# Substitutions at the interface of a nanobody with a DUF4325 protein

The target, a DUF4325 domain-containing protein from Anaerostipes hadrus: MMIQLKSFTKDAASRTKGLQLKTKLEHAIKEERNISVDFDGIDKFASPFFNNSFSALGIQYGFGTIEKIELLNISDNGKLVFDSSIENAKFLTMVKKSPLPL

The starting nanobody (VHH): QVKLEESGGGLVQAGGSLRLSCAASERLSNNSFVAWFRQAPGAEREFVAVITWLGGRTYYADSVKGRFTISRDNAKVTVYLQMNNLKREDTAVYFCAVPRWSGAGVRPEDYGYWGQGTQVTVSS

Predicted structure:
Amino acid sequence: MMIQLKSFTKDAASRTKGLQLKTKLEHAIKEERNISVDFDGIDKFASPFFNNSFSALGIQYGFGTIEKIELLNISDNGKLVFDSSIENAKFLTMVKKSPLPL
Amino acid sequence: QVKLEESGGGLVQAGGSLRLSCAASERLSNNSFVAWFRQAPGAEREFVAVITWLGGRTYYADSVKGRFTISRDNAKVTVYLQMNNLKREDTAVYFCAVPRWSGAGVRPEDYGYWGQGTQVTVSS
């Protein structure tokens, strides 16, 4: 399943658009589909978008699920914002021990 | 597959200092971590410290907080553990470790790639 970001947003910068992507991704995850996200046409990136999509799903479903999602046509800056968001989510999980046995 | 090599271990008197290094064979993922663990004879591996690769955020075990400092040099793909005010209970083999992409945590099972270890011995 391929999700084209430009079909519903002009940028990858806001919480609201991040939550819209989260809903689409969650549906595809529950259907056990191979997932690609296409960033073509997206030039603006900020952490709220990724925090409320990929990183939120990583906390909920595990980062192994997020690892399987292919990112297409993402710029170097966009990839850096994505990686920073994932790193932060992993760090918070580690400090709070949130999905691990407690 | 990344390979890790620790160095800088040795014999030191209590109250002394050592600096350990962990060199990686290849670039790490920007969202990865590098951790130090240690293992005393007859004990399980215990978490010592971790640093996030991109952001450089750190987290320490309570037993070493204020005495040990973890740092990294992204260009050299190297992580350091500065150990000050060493105590006899710090005697152990020290391992550096990197998780698989999906790994996060303070448990040894969260880490997929391990160095062979470097011995640190603290004498009185």

The site is largely helical. Target residues Leu80 to Val95 present the charged Asp83, Glu87 and Lys90 alongside the hydrophobic Phe91, Met94 and Val95, while the binder's CDR3 also reaches target Phe63, Ile66 and Glu67. Numbering is sequential along each chain and follows no antibody scheme.

All structures and effects on binding are computed, not measured, with each outcome reflecting how a predicted interface is rated. Each round alters the reference, meaning the best binder so far, and is compared with it.

## CDR2 and CDR3 along the target helix

Round 1 puts proline in place of Thr52 and asparagine in place of Asp110, and the variant ranks far worse. In the reference, binder Thr52 rests against target Glu87 and Phe91, whereas binder Asp110 has no persistent contact. The variant cannot be placed reliably on the target. Proline may distort the CDR2 backbone that binds target Glu87, but the two substitutions are not separated, and neither is kept.

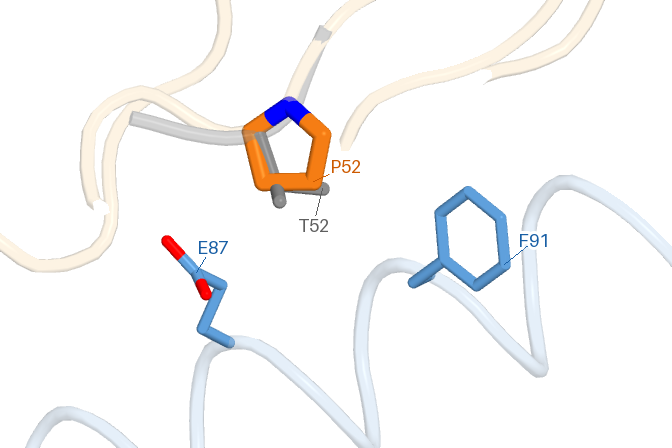
Proline (orange) in place of binder Thr52 (gray), laid onto the reference pose, with target Glu87 and Phe91 in blue. In every panel, a dashed line is a polar contact in that particular model; only those that persist from model to model count as bonds in the text.

With glutamate in place of Gly105, the round 2 variant underperforms in silico. The glycine only grazes target Met94, while the glutamate reaches target Lys97 and forms a salt bridge. However, the hydrogen bond from the backbone of binder Trp101 to target Lys90 disappears, and the new charge pair may be too little compensation.

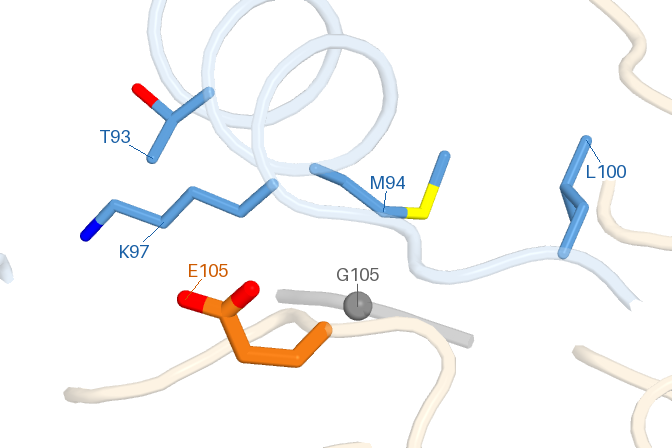
Glutamate in place of binder Gly105, with target Thr93, Met94, Lys97 and Leu100.

Round 3 tries glutamine in place of Tyr59, and the modelled interaction gets weaker. The tyrosine covers target Phe91, Met94 and Val95, of which glutamine retains only Met94. The bond between binder Trp101 and target Lys90 is again lost. A broad aromatic ring probably suits this hydrophobic patch better than a flexible amide does.

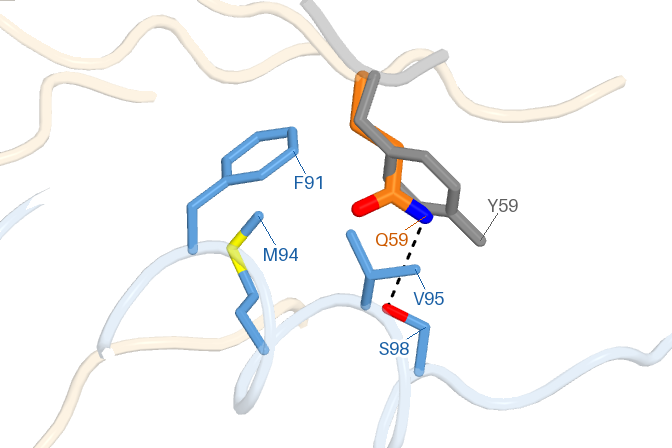
Glutamine in place of binder Tyr59, with target Phe91, Met94, Val95 and Ser98.

## CDR1 and CDR2 around target Glu87

In round 4, proline in place of Asn31 has a positive predicted effect. The asparagine hydrogen-bonds to target Asp83 and Lys90. Proline gives up those bonds but still lies against target Asp83, Ile86 and Glu87. Elsewhere, binder Leu54 gains contact with target Glu87 and binder Ala104 with target Phe63, while binder Phe33 loses target Phe91. The proline ring may hold CDR1 in a shape that fits the helix, and Pro31 enters the reference.

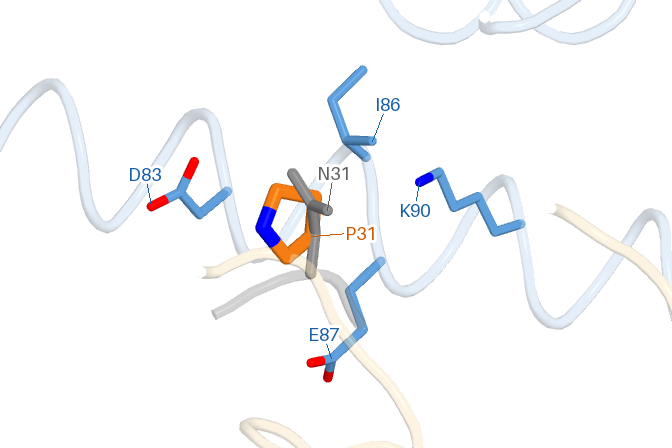
Proline in place of binder Asn31, with target Asp83, Ile86, Glu87 and Lys90.

Round 5 puts proline in place of Gly55, and the result is expected to be a far weaker binder. The glycine backbone hydrogen-bonds to target Glu87, whereas the variant has no dependable binding geometry. Proline lacks an amide hydrogen to donate and cannot adopt many of glycine's conformations, so it plausibly disrupts both the bond and the loop.

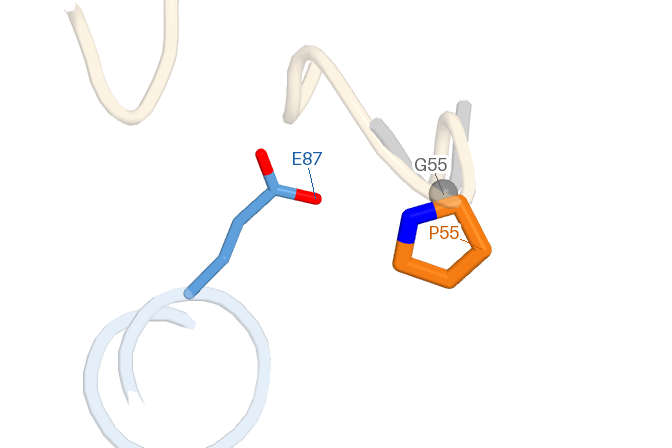
Proline in place of binder Gly55, laid onto the reference pose, with target Glu87.

Isoleucine in place of Phe33 ranks worse in round 6. Both side chains touch target Lys90 and Met94, so the contacts do not explain the difference. Phenylalanine stays.

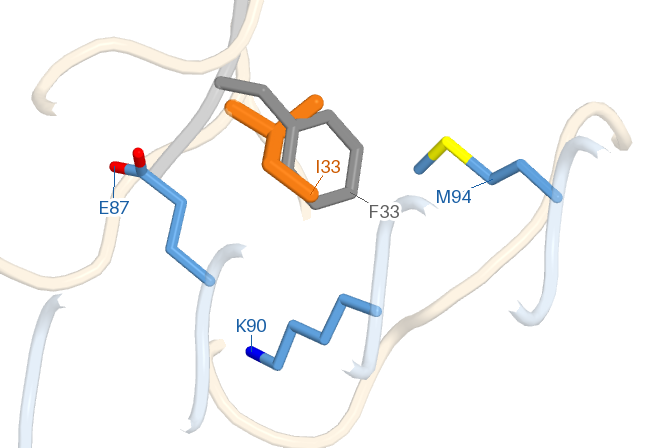
Isoleucine in place of binder Phe33, with target Glu87, Lys90 and Met94.

For round 7, serine in place of Leu54, the predicted effect is negative. Leucine lies across target Leu80, Asp83, Ser84 and Glu87. Serine keeps the backbone bond to target Glu87 and adds one from its hydroxyl, but the packing is gone, as is a hydrogen bond from binder Thr52 to the same glutamate. Nonpolar bulk appears more useful here than another polar group.

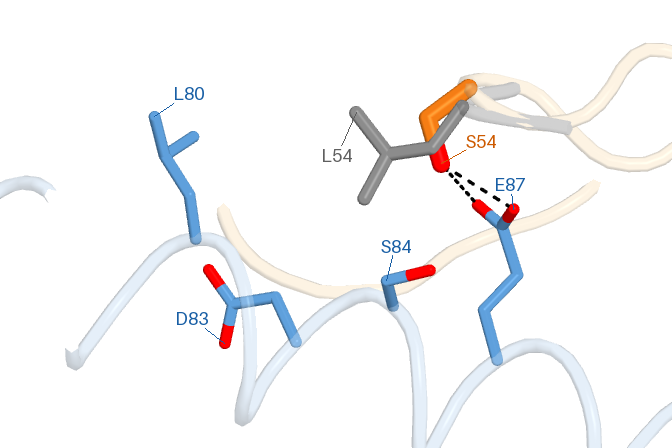
Serine in place of binder Leu54, with target Leu80, Asp83, Ser84 and Glu87.

## The loops facing target Gly64, Asp83 and Lys90

Round 8 combines glycine in place of Asn30 with serine in place of Gly103, and the pair outperforms the reference in silico. The asparagine leans on target Asp83, while its replacement only brushes Asp83 and Glu87. Binder position 103 has marginal contact with target Lys90 before and after.

The gains lie nearby. The backbone of binder Ser32 now bonds to target Glu87, and binder Phe33 meets target Glu87 and Phe91, although binder Ala104 parts from target Phe63. CDR1 may be settling closer to the helix, but neither substitution can be credited alone. Both are carried forward.

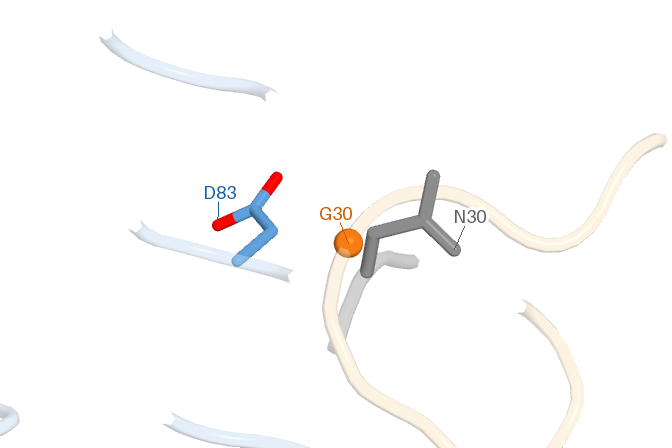
Glycine in place of binder Asn30, with target Asp83.

Round 9 pairs proline in place of Gly55 with methionine in place of Ser102, and the variant ranks far worse. In the reference, the glycine bonds to target Glu87 and the serine skims target Phe63, Gly64 and Glu67. No trustworthy arrangement of the variant complex emerges. Pro55 alone has the same effect in round 5 and is the likely cause, which leaves the effect of methionine unknown.

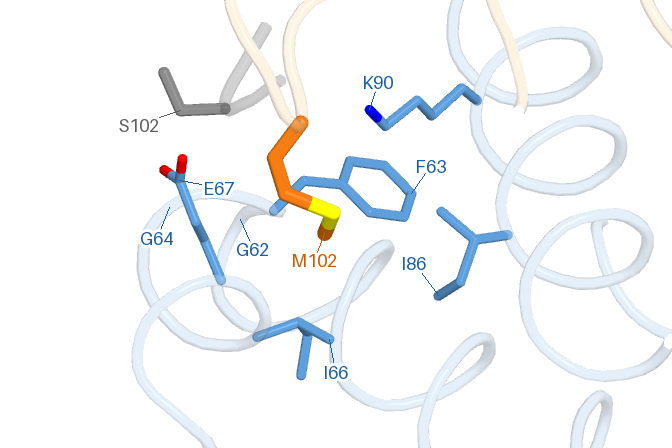
Methionine in place of binder Ser102, laid onto the reference pose, with target residues including Phe63, Gly64, Glu67 and Lys90.

With leucine in place of Pro99 in round 10, the modelled interaction gets stronger. The binder's proline has no lasting contact, and leucine only just reaches target Lys90. Further along CDR3, however, binder Ser102 forms a main-chain hydrogen bond with the backbone of target Gly64, the backbone of binder Ser103 bonds to target Lys90, and binder Ala104 regains target Phe63. Removing proline's constraint may let the loop align these groups with their partners. Leu99 joins the reference.

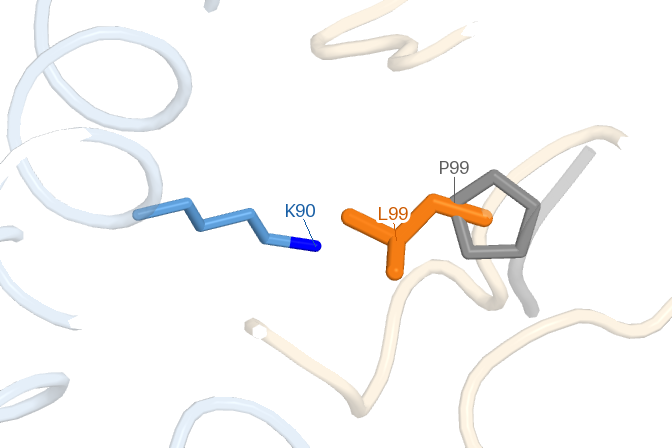
Leucine in place of binder Pro99, with target Lys90.

Round 11 tests lysine in place of Gly30, which underperforms in silico. Glycine makes glancing contact with target Asp83 and Glu87. Lysine, despite its complementary charge, engages neither consistently. As glycine also replaces asparagine in the favored pair of round 8, this position may benefit from small size or backbone freedom.

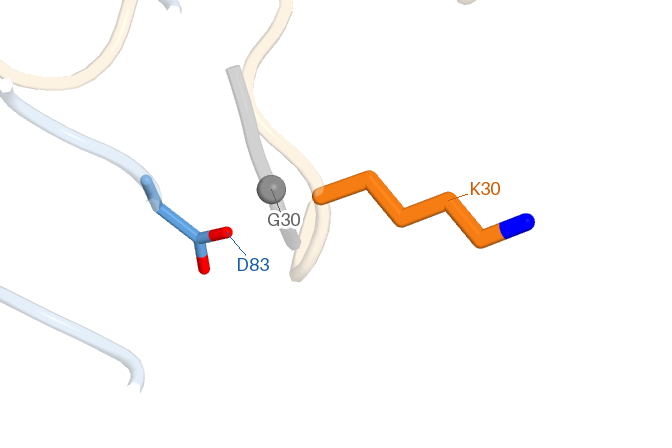
Lysine in place of binder Gly30, with target Asp83.

## The helix face from target Leu80 to Met94

In round 12, asparagine in place of Thr52 is expected to give a weaker binder. Both residues touch and hydrogen-bond to target Glu87, but only threonine also meets target Phe91. Target Met94 loses contact with binder Val50 and Tyr59 while gaining binder Leu99. Threonine, with a hydroxyl and a methyl group, seems well matched to this boundary between charged and hydrophobic surface.

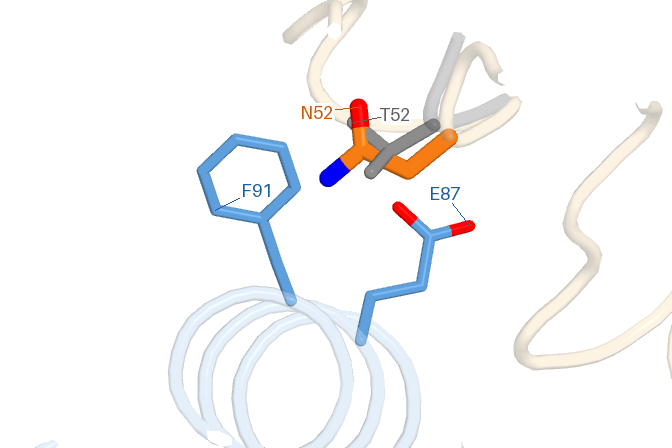
Asparagine in place of binder Thr52, with target Glu87 and Phe91.

Round 13 introduces tyrosine in place of Phe33 and isoleucine in place of Val106, and the predicted effect is negative. Tyrosine preserves the ring's contacts with target Glu87, Lys90, Phe91 and Met94, and adds hydrogen bonds to the target backbone at Glu87 and Phe91. Isoleucine, like valine, sits against target Met94. Burying a hydroxyl against a helix whose backbone is already hydrogen-bonded may cost more than it returns, though this round alone cannot assign the loss.

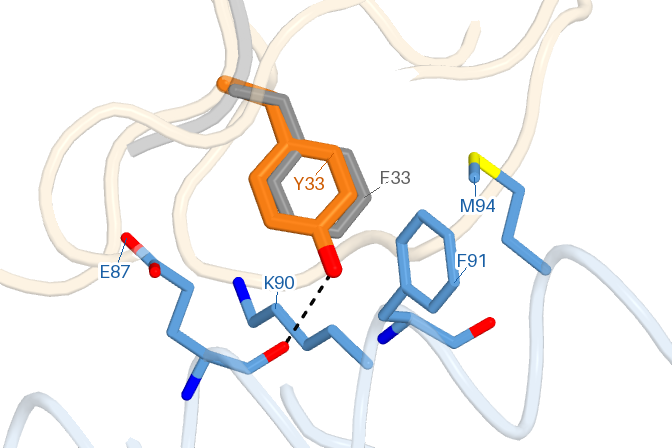
Tyrosine in place of binder Phe33, with target Glu87, Lys90, Phe91 and Met94.

Tyrosine in place of Phe33, together with methionine in place of Val50, ranks worse in round 14. The tyrosine bonds to the target backbone at Glu87, Lys90 and Phe91 but loses Met94. Methionine keeps valine's contact with target Met94 and extends to Phe91. The larger side chains may crowd each other. Tyrosine is common to this round and the previous one, but the methionine's contribution is unresolved.

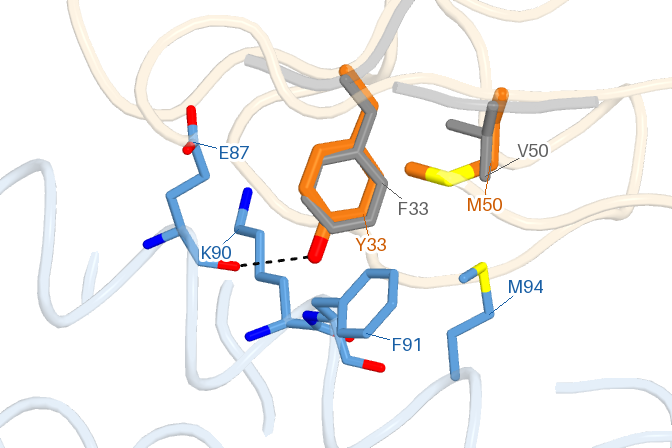
Tyrosine in place of binder Phe33 and methionine in place of binder Val50, with target Glu87, Lys90, Phe91 and Met94.

Round 15 has isoleucine in place of Val106 on its own, and the ranking is essentially unchanged. Either residue contacts target Met94, so the added carbon brings no evident benefit and valine is retained. This points to Tyr33 as the likelier source of the loss in round 13.

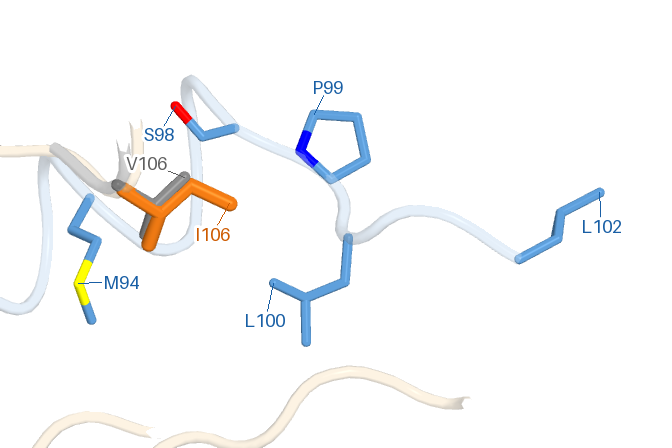
Isoleucine in place of binder Val106, with target Met94, Ser98, Pro99, Leu100 and Leu102.

In round 16, isoleucine in place of Phe33 ranks about level with the current reference. It keeps target Glu87, Lys90 and Met94 but not Phe91, and target Met94 exchanges binder Tyr59 for Leu99 as a partner. The same substitution ranks worse in round 6, so its cost appears to depend on the surrounding loops, with binder Leu99 perhaps compensating here. Phenylalanine remains.

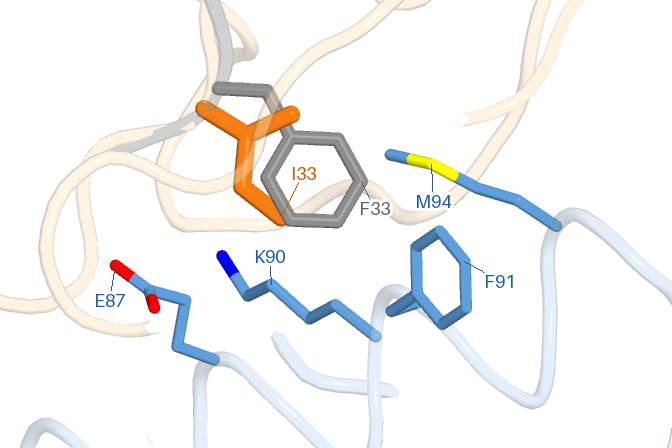
Isoleucine in place of binder Phe33, with target Glu87, Lys90, Phe91 and Met94.

Round 17 puts isoleucine in place of Leu54, with a neutral predicted effect. Isoleucine maintains the contacts with target Leu80, Asp83 and Glu87 and the backbone bond to Glu87. It adds target Ser84, while binder Arg57 loses its hydrogen bond to target Asn88. Set beside the serine of round 7, this suggests that aliphatic bulk matters more than exact branching. Leucine is kept.

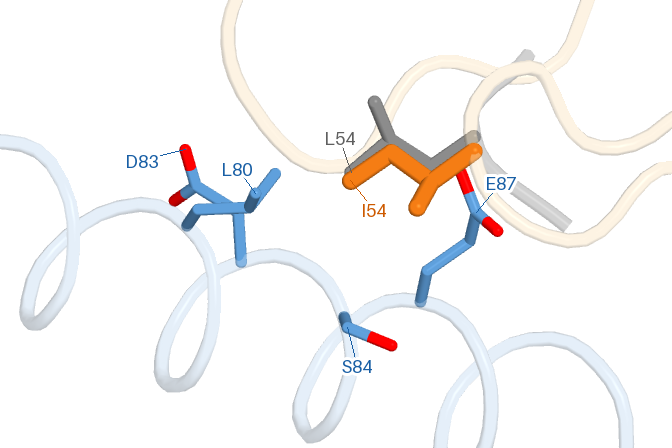
Isoleucine in place of binder Leu54, with target Leu80, Asp83, Ser84 and Glu87.

## The interface as a whole

The best design overall is the reference from round 10, which carries Gly30, Pro31, Leu99 and Ser103. It ranks far better than the starting nanobody, and its interface is predicted with confidence.

Its sequence: QVKLEESGGGLVQAGGSLRLSCAASERLSGPSFVAWFRQAPGAEREFVAVITWLGGRTYYADSVKGRFTISRDNAKVTVYLQMNNLKREDTAVYFCAVLRWSSAGVRPEDYGYWGQGTQVTVSS

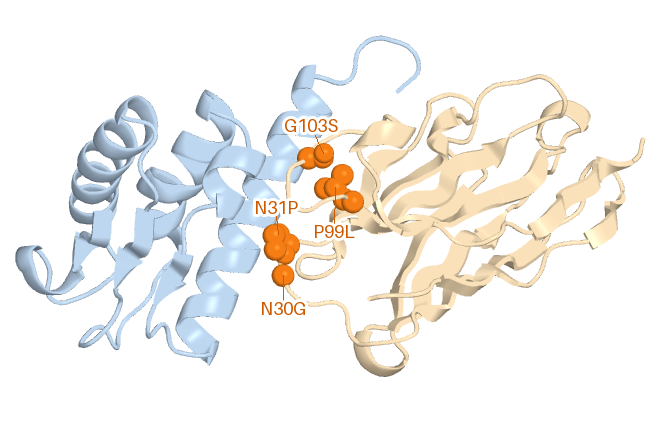
The final complex, with the target in pale blue, the binder in pale orange and the side chains that differ from the start as orange spheres.

The predictions favor a binder that surrounds target Glu87 with hydrogen bonds, supplied by Thr52 and the backbone of Trp53, Leu54 and Gly55. Within this loop they prefer threonine at 52, a bulky aliphatic residue at 54 and glycine at 55. Over target Phe91, Met94 and Val95, they favor largely nonpolar cover from the binder: an aromatic ring at 59, valine at 50, valine or isoleucine at 106, and phenylalanine at 33, where isoleucine is tolerated in only one of the backgrounds tried.

Loop shape also appears to count. The favored CDR1 has proline at 31 and glycine at 30, the latter introduced together with Ser103. In CDR3, leucine at 99 accompanies backbone bonds to target Gly64 and Lys90. Binder Trp101, which is never varied, lies against target Phe63, Ile66, Glu67, Phe82 and Ile86.

The predictions most strongly disfavor proline in the binder's CDR2, clearly at 55 and probably at 52. They also go against lysine at 30, asparagine at 52, serine at 54, glutamine at 59, glutamate at 105 and probably tyrosine at 33. In these models, a new side-chain hydrogen bond or salt bridge is a poor trade when it costs existing packing or a backbone bond.